The starting design was a 77-residue minibinder with two helices laid along a largely helical phasin protein from an unclassified Marinobacterium.

Starting binder: SPENEAQIEKLEEAIEEIDEAIEALDELFASIEEEMKEEDAMLELLDMKKGSIQDMKDHLRKIKGVLEALIEAIKAQ

Target: MFQDMTKLFEQSVESFQELAKVQQEMLQRITNQQIEYTQQCIQATMNQANSLQGLKSPEEFIEAQKEYTQRLEAALKAAAEQNMKTVQNAQEEIQKIASQSMGGK

Modelled complex:
Amino acid sequence: MFQDMTKLFEQSVESFQELAKVQQEMLQRITNQQIEYTQQCIQATMNQANSLQGLKSPEEFIEAQKEYTQRLEAALKAAAEQNMKTVQNAQEEIQKIASQSMGGK
Amino acid sequence: SPENEAQIEKLEEAIEEIDEAIEALDELFASIEEEMKEEDAMLELLDMKKGSIQDMKDHLRKIKGVLEALIEAIKAQ
């Protein structure tokens, strides 16, 4: 009877499906993080663009550029932290799947 | 897949927002160029403003490229 071989095949398909779900979930999180980063960059950019019209001196421009750059850096830092968390979560899920596949102990 | 289609729609909306921001920056750039015809004493400042607008557009275009790559990655799933 082929029941043991059928089980092994089904377990392999299930492991593959679990890995595919981890990749899909990671891509969804990265996509949402990138959209949020994009919106923050657009907001900072348009705020700075509006400020440009009121600047009367190179000194005022330099100060406004520093504030604008700091906003971009903050948005990038937040996005990088979220990205790192997403990668760490995906790594943990992959470890769980690998442990289940190798856990014949 | 409905989740993938929903995410692609959000990415396409973000791309459209970038394109709208670039159009607004283009209008501001043209306004500054018109101002430069009238104000010799302000030319250094106006040129710094134009340079900043160019950098803003370049940055938004790079972000747009990332969003387009994400759309392609989702479609390849």
């Amino acid at each position: 009877m082929f029941q043991d071989m059928t089980k092994l095949f089904e377990q392999s398909v299930e492991s593959f499906q679990e890995l595919a779900k981890v990749q899909q979930e990671m891509l969804q999180r990265i996509t949402n993080q990138q959209i949020e980063y994009t919106q923050q960059c657009i907001q900072a950019t348009m705020n700075q663009a509006n400020s440009l019209q009121g600047l009367k001196s190179p000194e005022e421009f330099i100060e406004a550029q520093k504030e604008y750059t700091q906003r971009l850096e903050a948005a990038l830092k937040a996005a990088a932290e979220q990205n790192m968390k997403t990668v760490q979560n995906a790594q943990e899920e992959i470890q769980k799947i690998a442990s289940q596949s190798m856990g014949g102990k | 897949s409905p989740e993938n289609e929903a995410q692609i729609e959000k990415l396409e909306e973000a791309i459209e927002e970038i394109d709208e921001a670039i159009e607004a920056l283009d209008e501001l750039f043209a306004s500054i160029e018109e101002e430069m015809k009238e104000e010799d004493a302000m030319l250094e400042l106006l040129d710094m403003k134009k340079g900043s607008i160019q950098d803003m557009k370049d940055h938004l275009r790079k972000i747009k490229g990332v969003l387009e790559a994400l759309i392609e990655a989702i479609k390849a799933q």

On the binder's first helix, Gln7, Leu11, Ile18 and Leu28 followed the target from Gln28 to Gln53. The second helix ran back the other way, from target Phe61 past Thr45 and Cys41 to Leu27. All structures and outcomes here came from prediction, and none from experiment. Each step changed the template, meaning the best design so far.

Step 1 changed Glu3 to Asp, Leu45 to Val and Leu60 to Asp. Glu3 had grazed target Gln28, Leu45 had rested on Lys56, Ser57 and Phe61, and Leu60 had brushed Ile42 and Thr45. In silico, affinity declined steeply relative to the template. Val45 traded target Phe61 for Pro58, Asp3 lost contact, and Asp60 only skimmed Thr45. Placing a charge at that hydrophobic spot may have been costly.

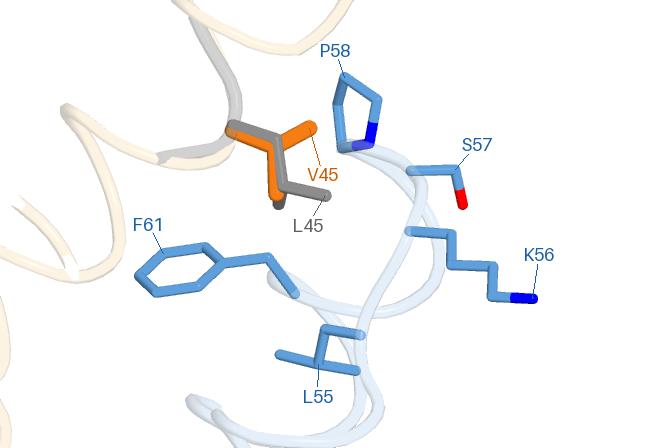
Leu45 to Val near target Lys56, Pro58 and Phe61, with the old side chain gray, the new one orange and target residues blue. These views use one predicted model apiece and draw its polar contacts as dashes; some don't hold up in repeat predictions, and the text doesn't count them.

Step 2 changed Ala14 to Val, Ile18 to Val and Ser52 to Gly. Ala14 had grazed target Thr38 and Ile42, Ile18 had pressed against both, and Ser52 had met Phe61 and hydrogen-bonded to Gln65. Compared with the template, these produced equivalent predicted binding. Val14 reached target Ile35 and Thr38, Val18 kept only Ile42, and Gly52 lost the hydrogen bond. Gains and losses perhaps cancelled, and the template stayed.

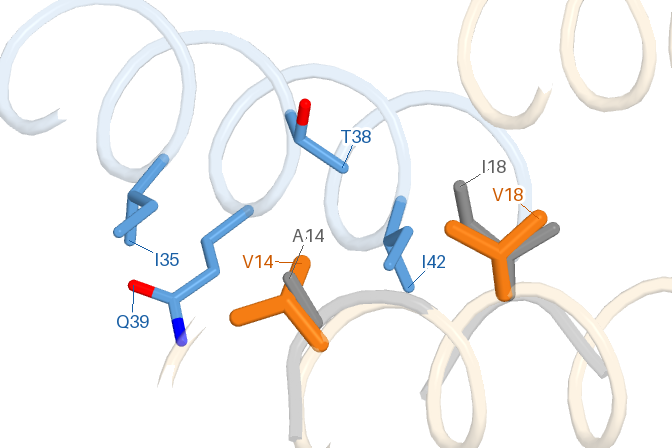
Ile18 to Val and Ala14 to Val beside target Ile35, Thr38 and Ile42.

Step 3 changed Leu11 to Ile and Met56 to Arg. Leu11 had lain against target Thr31 and Ile35, and Met56 among Thr45, Gln48 and Tyr68. With both in place, modelled binding fell sharply. No reliable arrangement of the complex emerged. Arginine may have buried a charge where methionine had offered a flexible, nonpolar chain.

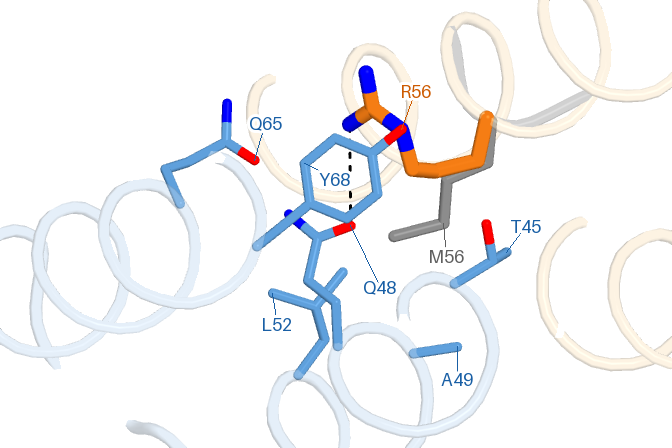
Met56 to Arg among target Thr45, Gln48 and Tyr68.

Step 4 changed Leu25 to Lys and Ser52 to Val. Leu25 had lightly touched target Thr45, Met46 and Ala49, while Ser52 had faced Phe61 and Gln65. The binder was now predicted to bind much less readily. Its placement became uncertain. Branched valine might have crowded a site that had accepted glycine, or lysine might have disliked its mostly nonpolar surroundings.

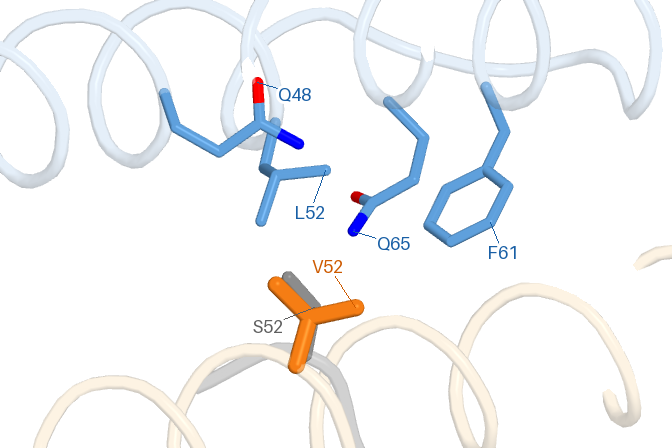
Ser52 to Val near target Phe61 and Gln65.

Step 5 changed Ile53 to Leu, Ile63 to Tyr and Val66 to Ile. The old residues had contacted, respectively, target Leu52, the Tyr37, Thr38 and Cys41 cluster, and Gln34. Computed affinity dropped far below the template's. No dependable docking remained. Tyrosine, the largest addition, plausibly overfilled the space between the helices.

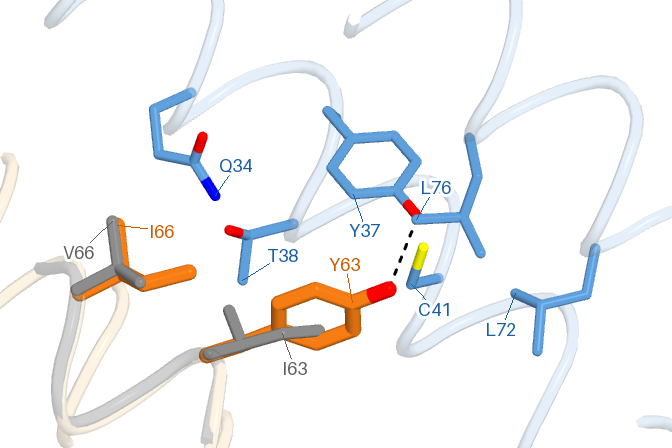
Ile63 to Tyr and Val66 to Ile near target Gln34, Tyr37, Thr38 and Cys41.

Step 6 changed Ile18 to Glu, Met42 to Ile and Ala73 to Ser. Ile18 had covered target Thr38 and Ile42, Met42 in the binder's loop had grazed Lys56, and Ala73 had met Leu27. Together they gave much looser predicted binding. The complex could not be modelled with confidence. Both Glu18 and Ser73 put polar groups against hydrophobic partners, a likely penalty.

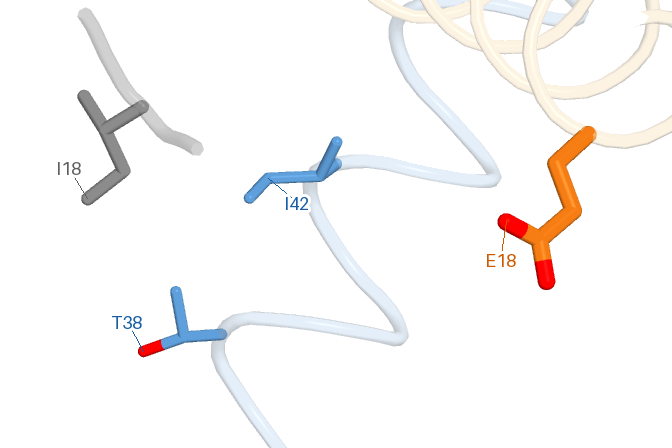
Ile18 to Glu, overlaid on the template's pose, beside target Thr38 and Ile42.

Step 7 changed Ile53 to Met and Leu70 to Tyr. Ile53 had leaned on target Leu52, and Leu70 on Gln34. With this pair in place, predicted binding fell a long way. The binder found no clear position. The aromatic ring may have been too bulky, though the methionine could not be excluded as the cause.

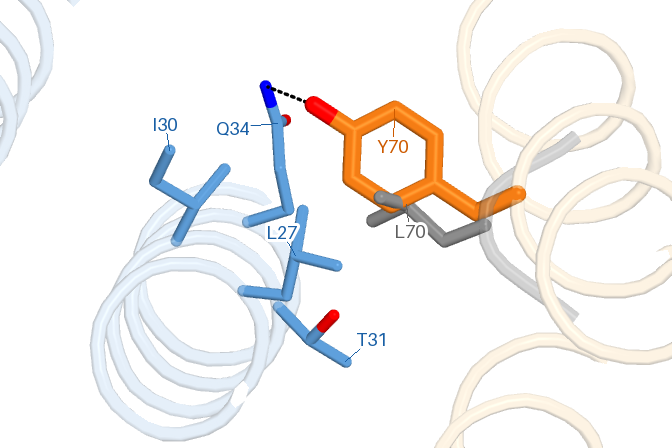
Leu70 to Tyr near target Leu27, Thr31 and Gln34.

Step 8 changed Met56 to Trp, Ile63 to Tyr and Gln77 to Ile. Met56 had touched target Thr45, Gln48 and Tyr68, Ile63 had touched Tyr37, Thr38 and Cys41, and Gln77 had reached Gln24 and Leu27. This binder was expected to bind far less readily. Trp56 added target Ala49 and Leu52, and Ile77 swapped Gln24 for Gln23, but Tyr63 kept only Cys41. Hydrogen bonds to target Leu55 and Gln65 disappeared, suggesting that the large rings had wedged the helix out of place.

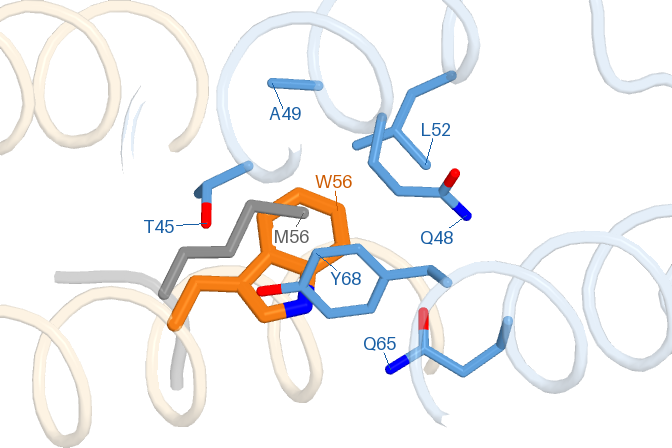
Met56 to Trp among target Thr45, Ala49, Leu52 and Tyr68.

Step 9 changed Lys10 to Thr and Ile18 to Val. Lys10 had skimmed target Ile35, and Ile18 had spanned Thr38 and Ile42. In silico, affinity was on par with the template, which was retained. Thr10 settled against target Ile35, and Val18 again held only Ile42. A slightly smaller hydrophobic residue seemed sufficient at position 18.

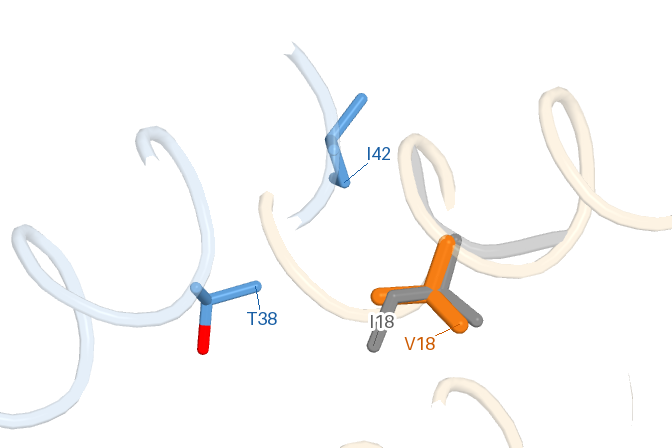
Ile18 to Val beside target Thr38 and Ile42.

Step 10 changed Ile18 to Val, Ala21 to Gly and Leu67 to Tyr. Ile18 had sat on target Thr38 and Ile42, Ala21 had brushed Ile42 and Met46, and Leu67 had met Gln34. The combination produced far looser modelled binding. No trustworthy contacts could be read. Since Val18 had been tolerated twice, suspicion fell on helix-weakening glycine or bulky tyrosine.

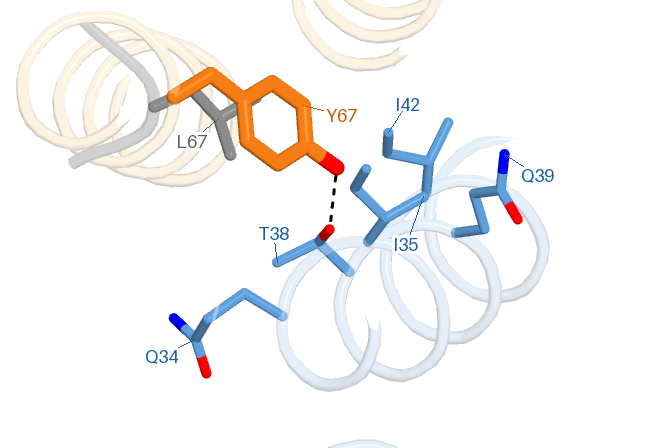
Leu67 to Tyr near target Gln34, Ile35 and Thr38.

Step 11 changed Ala14 to Ile, Met56 to Gln and His59 to Phe. Ala14 had been just within reach of target Thr38 and Ile42, Met56 had adjoined Thr45, Gln48 and Tyr68, and His59 had lain against Cys41 and Leu72. With these in place, computed binding plunged. The binding mode was unresolved. Glutamine may have been too polar for the methionine's site, or either larger residue too tight a fit.

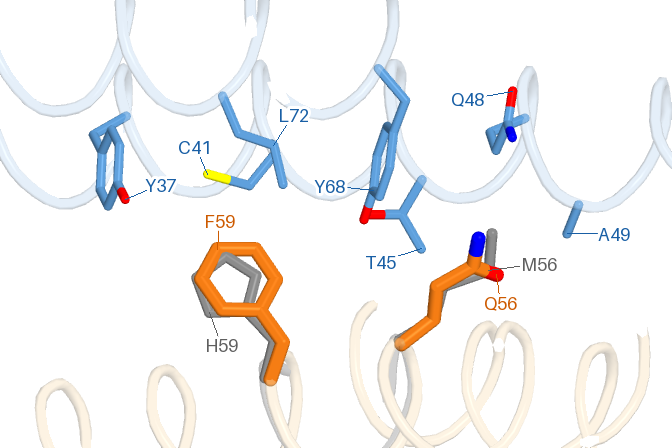
Met56 to Gln and His59 to Phe near target Cys41, Thr45, Tyr68 and Leu72.

Step 12 changed Asn4 to Asp and Ala14 to Val. Asn4 had made glancing contact with target Gln24, and Ala14 with Thr38 and Ile42. The binder was now predicted to bind more readily, and it became the template. Val14 nestled against target Thr38 and Gln39, binder Lys10 closed on Ile35, and Asp4 merely grazed Gln28. Valine probably filled spare room, this time with Ile18 intact, although Asp4 may have contributed.

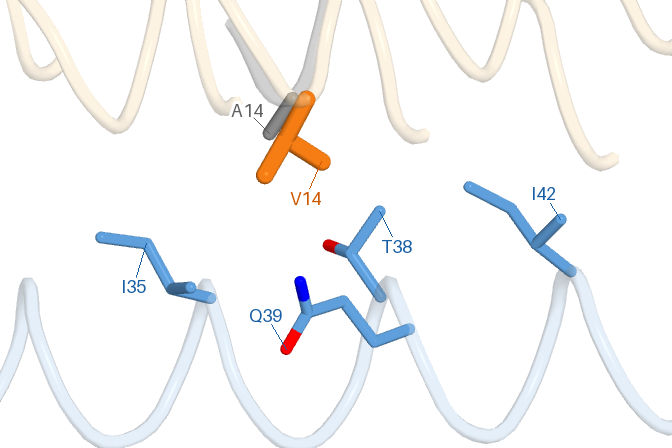
Ala14 to Val beside target Ile35, Thr38, Gln39 and Ile42.

Step 13 changed Ala24 to Ser, Ser52 to Gly and Asp58 to Ala. Ala24 had brushed target Met46, Ser52 had engaged Phe61 and Gln65, and Asp58 had had no lasting partner. In silico, affinity improved over the template, and all three were carried forward. The new residues made little or no contact, but binder Leu45 gained target Pro58, Met48 gained Ile62, and Met56 gained Ala49. Glycine possibly let the helix sit closer, while alanine may have steadied it.

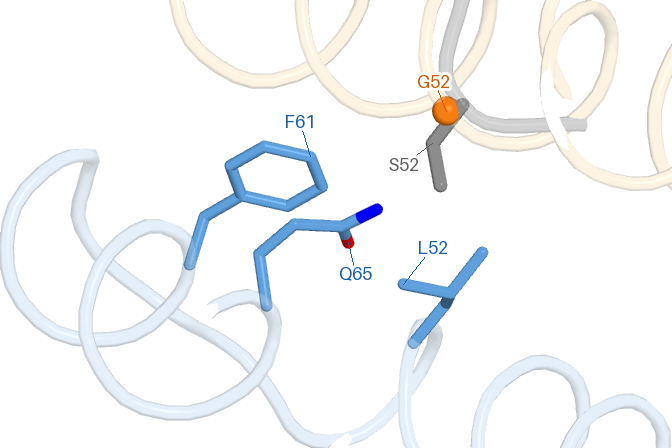
Ser52 to Gly near target Leu52, Phe61 and Gln65.

Step 14 changed Gln7 to Ala, Lys10 to Arg and Met42 to Asp. Gln7 had touched target Thr31 and hydrogen-bonded to Asn32 and the Gln28 backbone, Lys10 had lain on Ile35, and Met42 had skimmed Lys56. Predicted binding was equivalent to the template's, so none was kept. Ala7 lost its hydrogen bonds and Asp42 touched nothing steadily. New bonds from binder Arg10, Glu3 and Asp4 to target Asn32, Gln28 and Gln24, respectively, may have compensated.

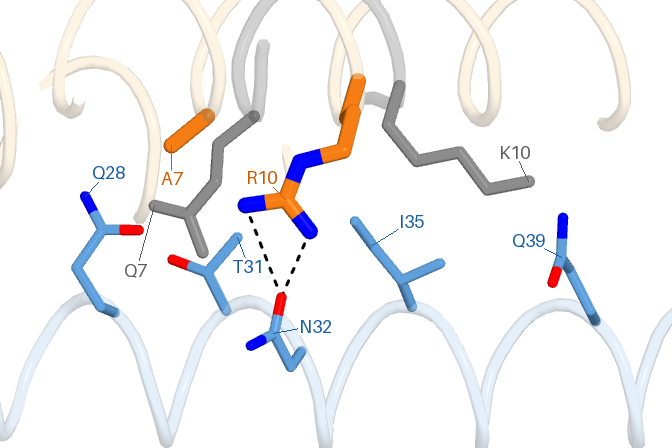
Gln7 to Ala and Lys10 to Arg near target Gln28, Asn32 and Ile35.

Step 15 changed Ile18 to Val, Ile63 to Asp and Ile74 to Thr. Ile18 had contacted target Thr38 and Ile42, Ile63 had contacted Thr38 and Cys41, and Ile74 had covered Leu27. With these in place, expected binding fell steeply. No convincing complex formed in the model. Burying aspartate's charge mid-interface was a likely cause.

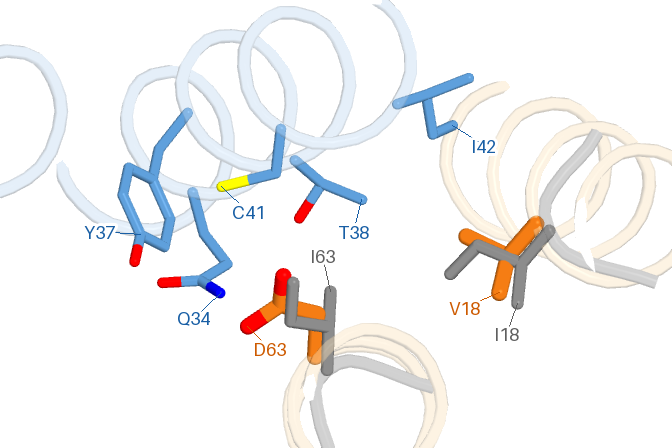
Ile63 to Asp and Ile18 to Val near target Thr38, Cys41 and Ile42.

Step 16 changed Ala6 to Arg, Ile63 to Asp and Ile74 to Thr. Ala6 had had no consistent target contact, while the isoleucines had met Thr38 and Cys41, and Leu27, respectively. The modelled binder bound far less readily. Its position was again unclear, which pointed to the two changes shared with step 15.

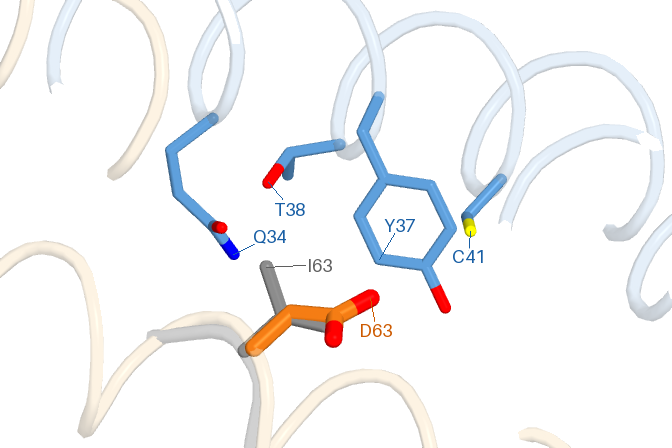
Ile63 to Asp near target Tyr37, Thr38 and Cys41.

Step 17 changed Leu11 to Thr and Ile63 to Asp. Leu11 had rested on target Thr31 and Ile35, and Ile63 on Thr38 and Cys41. Computed affinity declined severely relative to the template. The docking was unreliable even with Ile74 intact, strengthening the case against Asp63, though it was never tried alone.

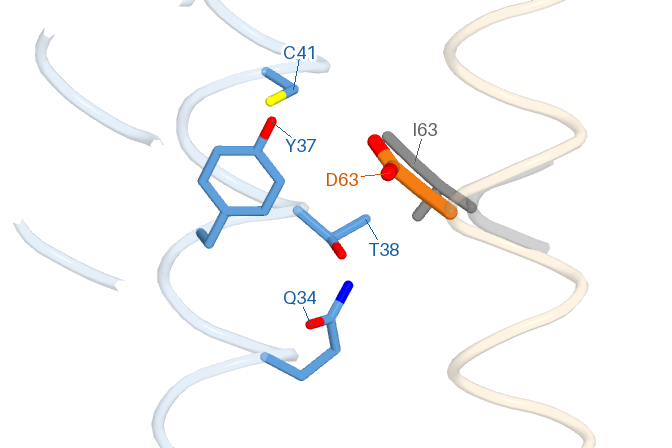
Ile63 to Asp among target Gln34, Thr38 and Cys41.

Step 18 changed Gln7 to Ser, Lys10 to Arg and Leu11 to Thr. Gln7 had hydrogen-bonded to target Gln28 and Asn32, Lys10 had touched Ile35, and Leu11 had covered Thr31 and Ile35. These produced looser predicted binding than the template. Arg10 lay against target Ile35, but Ser7 and Thr11 hardly reached their partners. Unlike step 14, no hydrogen bonds replaced Gln7's, and losing leucine's nonpolar surface probably added to the cost.

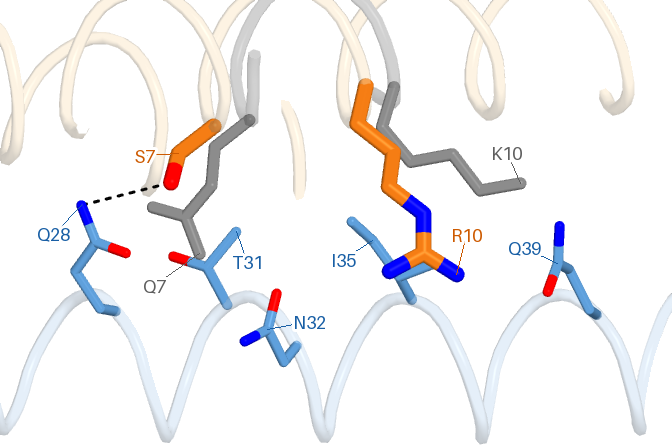
Gln7 to Ser and Lys10 to Arg near target Gln28, Asn32 and Ile35.

The best design was the template from step 13, carrying Asp4, Val14, Ser24, Gly52 and Ala58. It had a confidently modelled interface and was predicted to bind better than the start.

Final binder: SPEDEAQIEKLEEVIEEIDEAIESLDELFASIEEEMKEEDAMLELLDMKKGGIQDMKAHLRKIKGVLEALIEAIKAQ

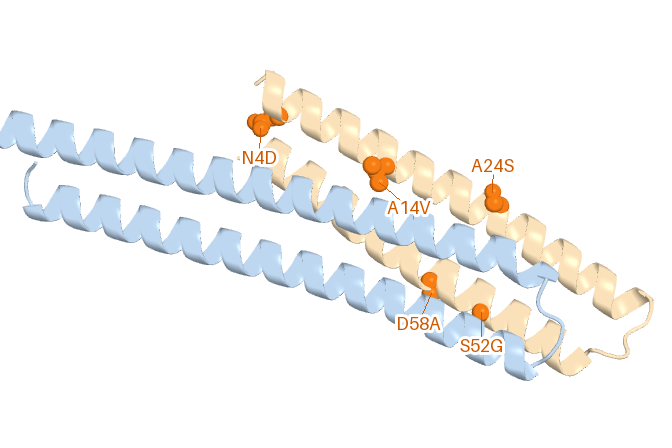
The final complex, with the target pale blue, the binder pale orange and the changed side chains as orange spheres.

Against this target, the predictions favored a long stripe of medium-sized hydrophobic side chains. On the binder's first helix, that meant leucine at 11 for target Thr31 and Ile35, valine at 14, and isoleucine or valine at 18 for Ile42. On the second, it meant Leu45 and Met48 around target Pro58, Met56 between Thr45 and Tyr68, Ile63 against Thr38 and Cys41, Leu67 and Leu70 along Gln34, and Ile74 on Leu27. Binder position 52 suited a very small residue. Hydrogen bonds came from binder Lys49 to the backbone of target Leu52 and Leu55, and from Gln7, whose role neighbors appeared able to take over.

The predictions disfavored variants with charges at binder positions 18, 56, 60 or 63, or large aromatic rings at 56, 63, 67 or 70. Because changes always came in groups, each single-position preference remained an inference.